Interviewer: What is the target, and where does the binder sit?

Designer: It is a bacterial glutaredoxin, a small redox protein. A helical minibinder of 93 residues covers the region around its pair of cysteines, along with neighboring loops and helices. Every structure here is a computed model, and every outcome is a prediction rather than a measurement.

Interviewer: The target sequence is: MSNVVLYTKAYCPFCQRALALLDSKGVDYTNIDIGVHPERRDEMIDKANGGYTVPQIFINDEHIGGCDDMMAIEAQGLLDAKLNA

The starting binder is: SAEAEAQRLLREMERLARRLSRARNAGELDRLERELEAAFERWLEAMKEAGIITSEEQVREAEEDFREQLEYLKARARLHFAGDEAERERRRQ

Predicted structure:
Amino acid sequence: MSNVVLYTKAYCPFCQRALALLDSKGVDYTNIDIGVHPERRDEMIDKANGGYTVPQIFINDEHIGGCDDMMAIEAQGLLDAKLNA
Amino acid sequence: SAEAEAQRLLREMERLARRLSRARNAGELDRLERELEAAFERWLEAMKEAGIITSEEQVREAEEDFREQLEYLKARARLHFAGDEAERERRRQ
Repeated sequence: MSNVVLYTKAYCPFCQRALALLDSKGVDYTNIDIGVHPERRDEMIDKANGGYTVPQIFINDEHIGGCDDMMAIEAQGLLDAKLNA
Repeated sequence: SAEAEAQRLLREMERLARRLSRARNAGELDRLERELEAAFERWLEAMKEAGIITSEEQVREAEEDFREQLEYLKARARLHFAGDEAERERRRQ
């Protein structure tokens, strides 16, 4: 069972796209909405090594990056292995 | 439906963002930026028609988040093709 965490905001199209991909794979992720919980923004930036945009995606504590990074991994056929590790 | 169109536009925006971050030069970057902005405007309209985005504050929030991500992608693209230009110059020497 993988541990998937995202930091997001409401009405962020790239967040919605990232969540849609994970939903399509049946992933049980934790979604941290930093618009609702602004106090969680600094922890996102720290964990993302300075990444300040949403989404920020973590799989088993590995920083995947944003939506474009996760989609690139999916296009390479490597995302399922990370989700199942 | 408006919801279905919004989902189609999210997929289009994702593909455009990937291409934008890998733009080979300033001209391609500018073109992809315009395409991504147009797709975002259509997505926003679809979200309004679906009744999902209904207030001026929600619109401003969506626009702000999109602008931040766009500037991030443009910065990545500039670093990417600046590196490619340096590599090509080294090969010529």

How do they fit together?

Designer: Binder L10, M13, A17, F40 and W43 gather around the target's nonpolar P13 and F14, while binder I53 and Q58 meet target Y11. On the third helix, binder D65 forms a salt bridge with target K9, and binder R76 pairs with target D68 and D69.

Interviewer: The first trial combines E14D in the first helix with M47R in the second. What happens?

Designer: The pair is predicted to improve binding and becomes the baseline. The shorter D14 keeps glutamate's contacts with target R17 and M71 and adds a salt bridge to R17. Binder R47 hydrogen-bonds to target Q16, which methionine only grazed. Binder W43, E61 and D65 also gain contacts, and neither mutation can take sole credit.

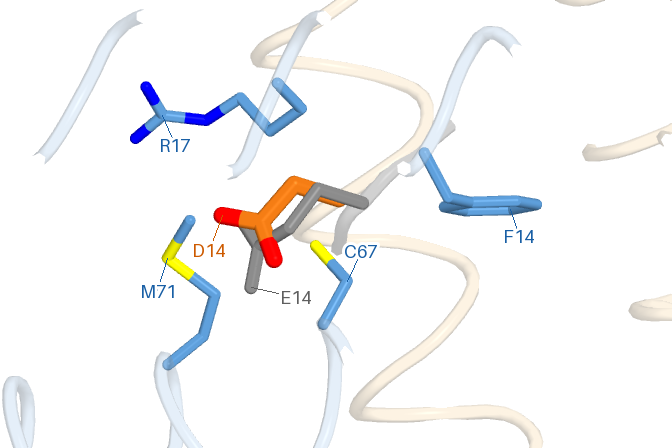
E14D is shown with target F14, R17, C67 and M71, with the old side chain gray, the new one orange and target residues blue. Throughout, dashed lines are the polar contacts of just the one model drawn; the text goes by what most predictions agree on, which may be fewer bonds.

Interviewer: What about Y72K, in the third helix?

Designer: It is predicted to improve binding, so it joins the baseline. Tyrosine rested against target T53, whereas lysine forms salt bridges with target D68 and D69. A flexible, positive side chain seems to suit that acidic patch. Binder Q69 also gains a hydrogen bond to target D68.

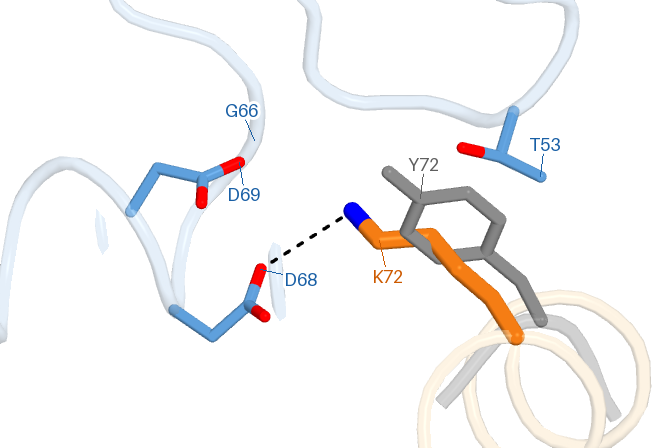
Y72K is shown with target T53, G66, D68 and D69.

Interviewer: And Q58V with Q69I, in the same helix?

Designer: Together they are predicted to impair binding severely, and the baseline stands. Binder Q58 hydrogen-bonds to target Y11, and binder Q69 to target D68 while touching F14. Valine and isoleucine side chains cannot make those bonds, which may matter, but the variant has no reliable modeled placement.

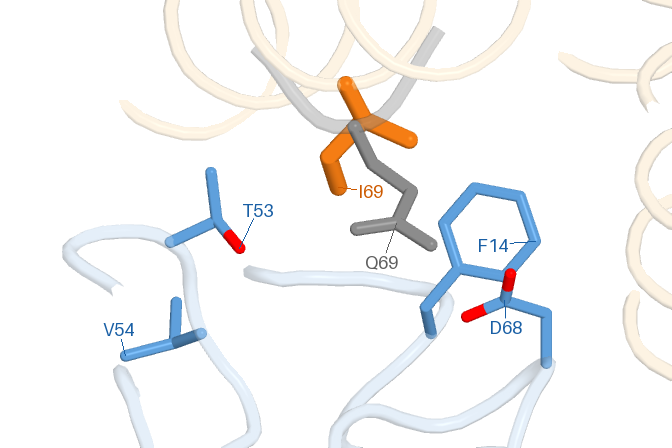
Q69I is laid onto the earlier pose, beside target F14, T53, V54 and D68.

Interviewer: How does A62V, also in the third helix, fare?

Designer: This mutation is predicted to impair binding greatly and is dropped. Valine touches target Y11 as alanine did, but the binder shifts. Despite new contacts elsewhere, binder M13 and A17 leave target F14, and binder D14 leaves target M71. There may be too little room for a branched side chain.

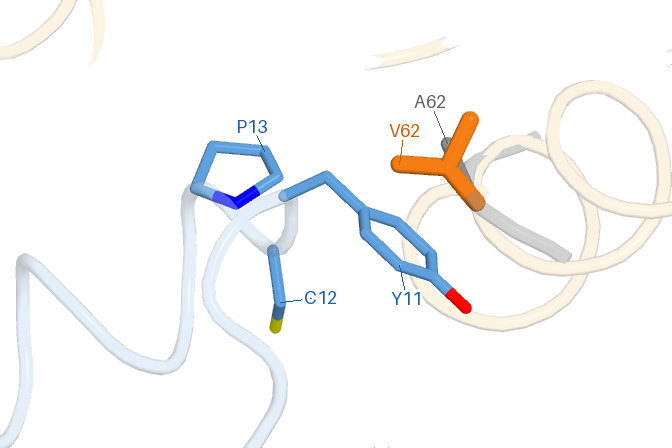
A62V is shown with target Y11, C12 and P13, the old binder laid onto the new pose.

Interviewer: What does W43F do in the second helix?

Designer: It is predicted to impair binding, so tryptophan stays. Binder W43 reaches target P13 and Q16, while phenylalanine reaches only P13. The larger ring probably covers this surface better.

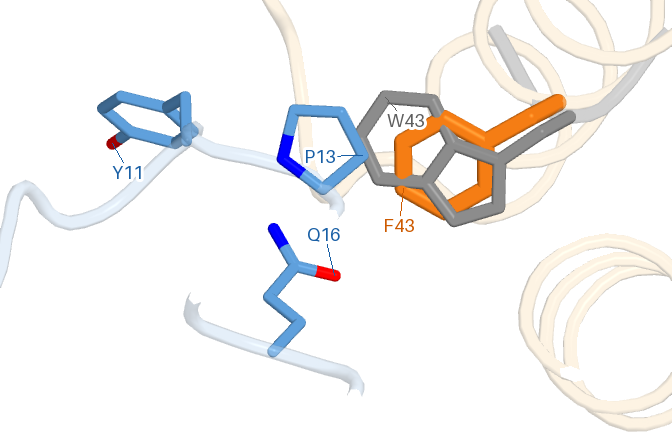
W43F is shown with target Y11, P13 and Q16.

Interviewer: What about L10G in the first helix with F66D in the third?

Designer: That combination is predicted to impair binding sharply and is discarded. Binder L10 lies against target P13, Q16 and R17, and binder F66 against target P13 and F14. No dependable complex emerges for the variant. Removing one side chain and charging the other plausibly spoils the nonpolar center, and glycine may also weaken the helix.

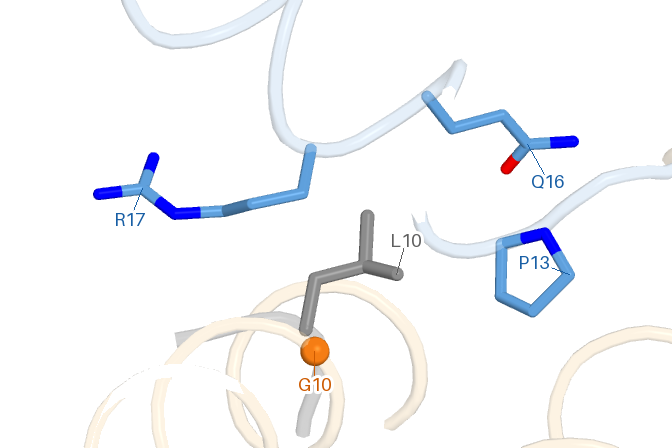
L10G is laid onto the earlier pose, beside target P13, Q16 and R17.

Interviewer: And R47M together with Q69H?

Designer: They are predicted to impair binding, leaving the baseline unchanged. Either residue at binder position 47 only brushes target Q16. Histidine keeps glutamine's contact with target F14 but lacks its hydrogen bond to D68, and binder W43 loses target Q16. Those losses may contribute, though the trial does not separate the mutations.

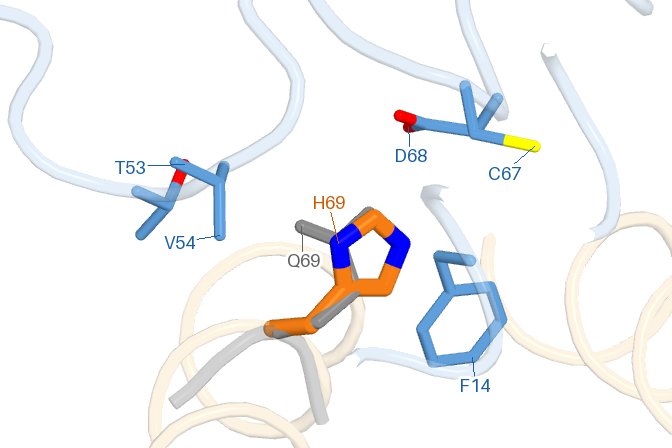
Q69H is shown with target F14, T53, V54, C67 and D68.

Interviewer: What happens with I53K, in a binder loop?

Designer: It is predicted to impair binding heavily and is not kept. Isoleucine sits against target Y11, which lysine hardly reaches. Binder M13, D65 and Q69 also lose contacts with target F14, C12 and D68, respectively. A compact nonpolar group beside that ring may steady the wider interface.

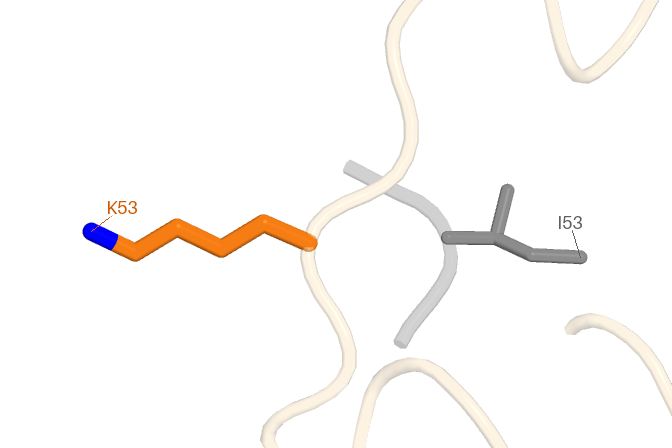
I53K is shown with the old binder laid onto the new pose and no target residue close enough to draw.

Interviewer: How about Q69E alone?

Designer: Glutamate is predicted to improve binding and enters the baseline. It still touches target F14, but the hydrogen bond to target D68 gives way to a close approach of negative charges. That would normally be unfavorable, so these contacts do not explain the gain.

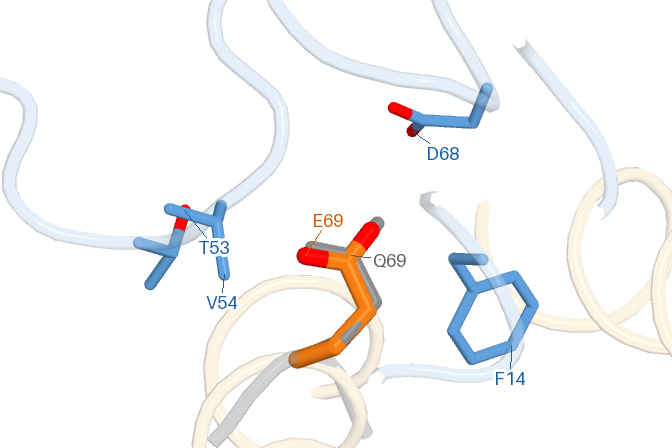
Q69E is shown with target F14, T53, V54 and D68.

Interviewer: What comes of D14K with W43F?

Designer: The pair is predicted to impair binding severely and is set aside. The variant cannot be placed with confidence. Lysine replaces the aspartate paired with target R17, plausibly turning attraction into repulsion. But W43F, beside target P13, was unfavorable alone, so D14K cannot take all the blame.

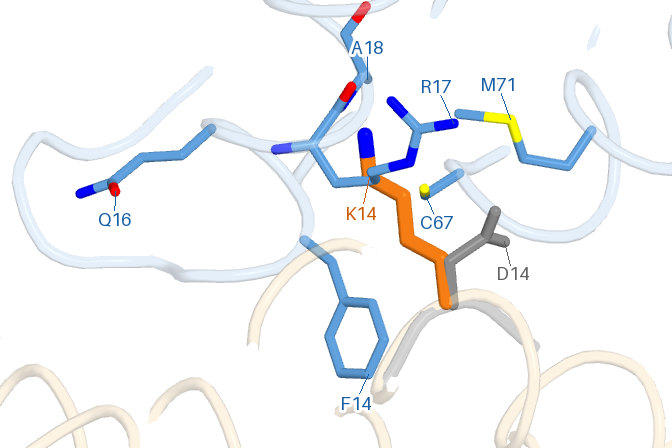
D14K is laid onto the earlier pose, beside target F14, Q16, R17, A18, C67 and M71.

Interviewer: And R18P in the first helix with L73R in the third?

Designer: These are predicted to impair binding greatly, and neither is kept. In the baseline, binder R18 touches target M71 and binder L73 touches target D68. The new contacts are too uncertain to describe. Proline tends to disrupt helices, which is one possible cause.

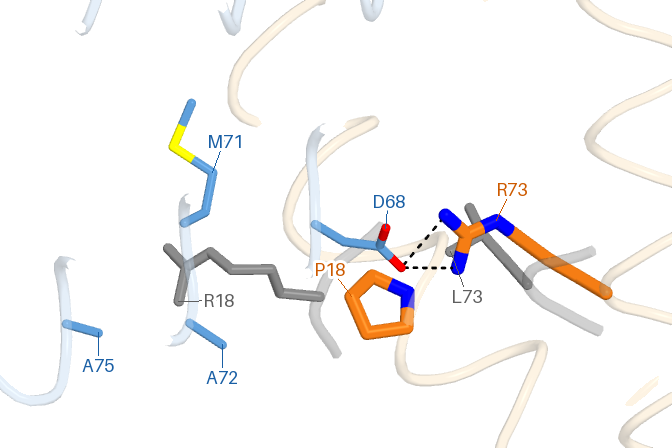
L73R and R18P are shown with target D68, M71, A72 and A75.

Interviewer: What about the first-helix neighbors A17Y and R18L?

Designer: Changing both is predicted to impair binding drastically, so the baseline holds. Binder A17 fits against target F14, and binder R18 against target M71. Tyrosine might crowd that space, and leucine removes a charge, but there is no trustworthy arrangement to check either idea against.

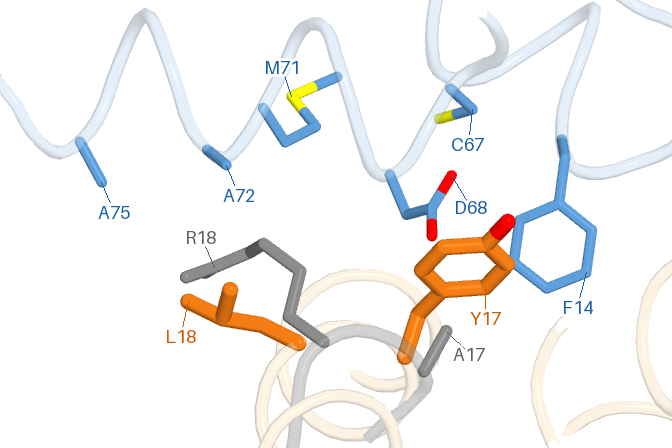
A17Y and R18L are laid onto the earlier pose, beside target F14, C67, D68, M71, A72 and A75.

Interviewer: How does R18P fare with F66L?

Designer: This pairing is predicted to impair binding strongly and is dropped. Leucine preserves the contact with target F14, but proline loses target M71 and finds no stable partner. Binder L10 also leaves target R17, while binder M13 and A17 leave target F14. That suggests a disturbed first helix, although proline's effect is not isolated.

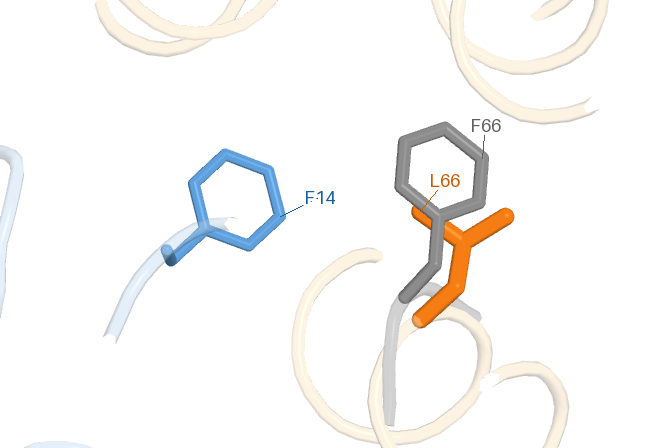
F66L is shown with target F14.

Interviewer: What does K72Q do?

Designer: It is predicted to impair binding by a wide margin, so lysine stays. Glutamine touches and hydrogen-bonds to target T53, but the salt bridge to target D68 disappears, and binder M13 loses target F14. A neutral hydrogen bond apparently cannot replace the charge pair.

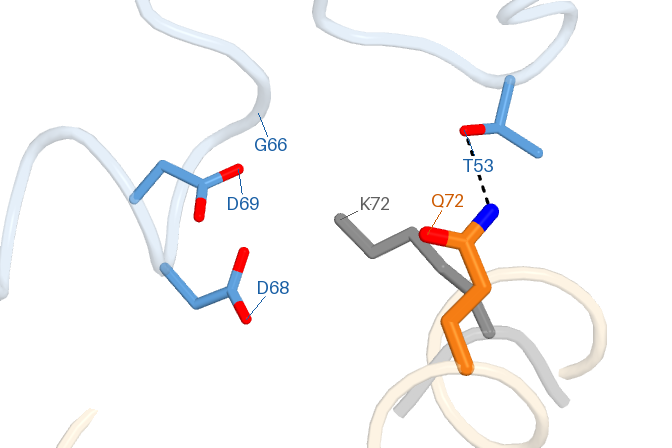
K72Q is shown with target T53, G66, D68 and D69.

Interviewer: And D65W, in the third helix?

Designer: Tryptophan there is predicted to impair binding severely and is rejected. The aspartate sits against target K9 and C12, with a salt bridge to K9. The variant settles into no convincing position, plausibly because it removes that charge and adds considerable bulk.

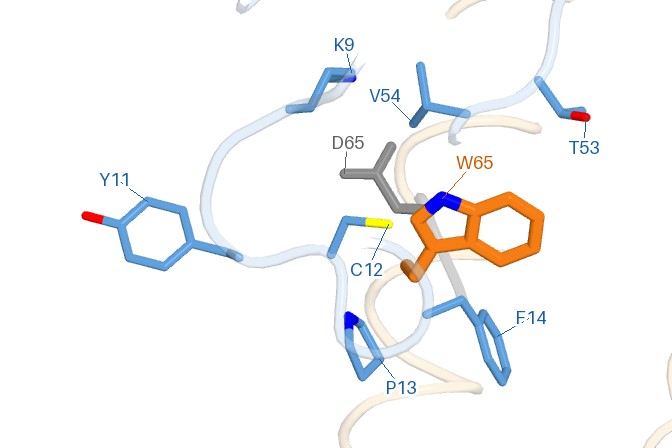
D65W is shown with target K9, Y11, C12, P13, F14, T53 and V54.

Interviewer: What about K72M?

Designer: It is predicted to impair binding greatly, and the baseline remains. Methionine only skims target D68, with no salt bridge, while binder L10 loses target R17 and binder M13 loses target F14. Methionine has much of lysine's length, so this points to charge as the useful feature, consistent with tyrosine and glutamine here.

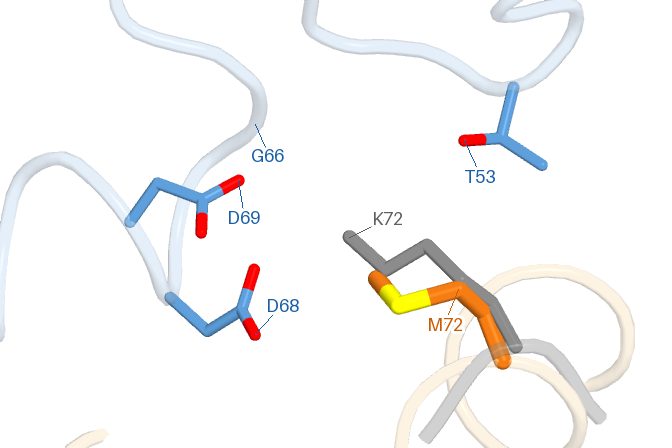
K72M is shown with target T53, G66, D68 and D69.

Interviewer: How do E61F and A62L do in the third helix?

Designer: They are predicted to impair binding sharply and are discarded. In the baseline, binder E61 grazes target Y11 and binder A62 nestles against it. The variant's placement is unresolved. Crowding at position 62 would agree with A62V, but E61F may contribute too.

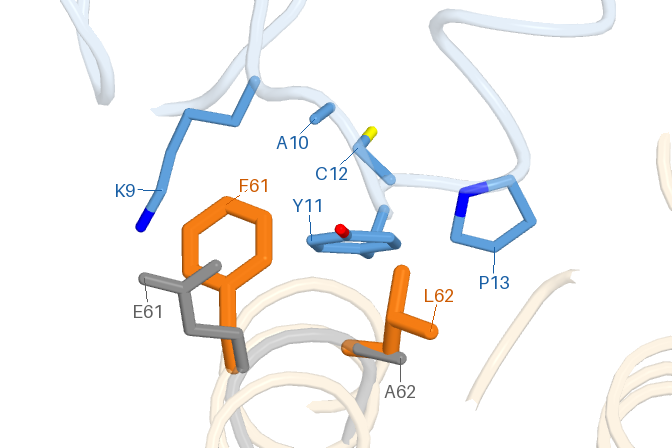
E61F and A62L are laid onto the earlier pose, beside target K9, A10, Y11, C12 and P13.

Interviewer: And S21E in the first helix with R47M?

Designer: Together they are predicted to improve binding and are carried forward. Serine had no lasting contact, whereas glutamate forms a salt bridge with target R17, though it also approaches the negative D68. Methionine lies against target Y11, where arginine only brushed Q16. The binder shifts: its W43 gains target Y11, and its A17 and positive R18 approach target R17. Binder L10 and D14 lose their packing against that arginine, though D14 keeps its salt bridge, and binder M13 leaves target F14. Neither mutation is isolated.

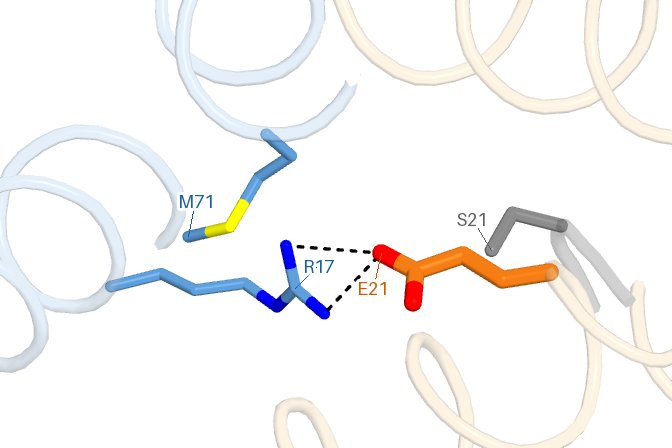
S21E is shown with target R17 and M71, the old binder laid onto the new pose.

Interviewer: Which design is best overall?

Designer: That one, which is predicted to bind far better than the start. It carries E14D, S21E, Q69E and Y72K, with position 47 back at methionine.

Its sequence is: SAEAEAQRLLREMDRLARRLERARNAGELDRLERELEAAFERWLEAMKEAGIITSEEQVREAEEDFREELEKLKARARLHFAGDEAERERRRQ

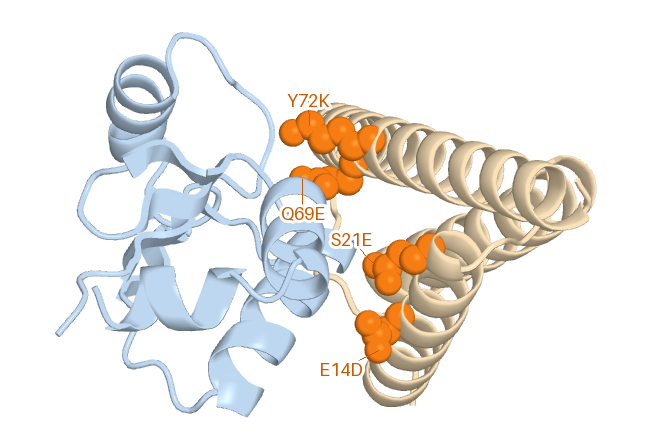
The final complex is shown with the target pale blue, the binder pale orange and side chains that differ from the start as orange spheres.

Interviewer: So what does this target want from a binder?

Designer: The predictions favor a nonpolar center flanked by matched charges. Binder L10, M13, F40, W43 and F66 cover target P13 and F14, with tryptophan preferred over phenylalanine at 43. Around target Y11, they favor the binder's nonpolar I53 and small A62.

Acidic binder residues face the target's basic ones: D14 and E21 at target R17, and E61 and D65 at target K9. Positive binder K72 and R76 meet target D69 and D68, with the evidence for charge clearest at 72. Glutamate is favored at binder position 69, where in the final model it hydrogen-bonds to the backbone of target C67 and D68.

The predictions argue against added bulk at binder position 62, tryptophan at 65, lysine at 53 and a neutral residue at 72. Less certainly, since those mutations came in pairs, they also disfavor proline or glycine in the first helix, a positive charge at 14 and an acid at 66.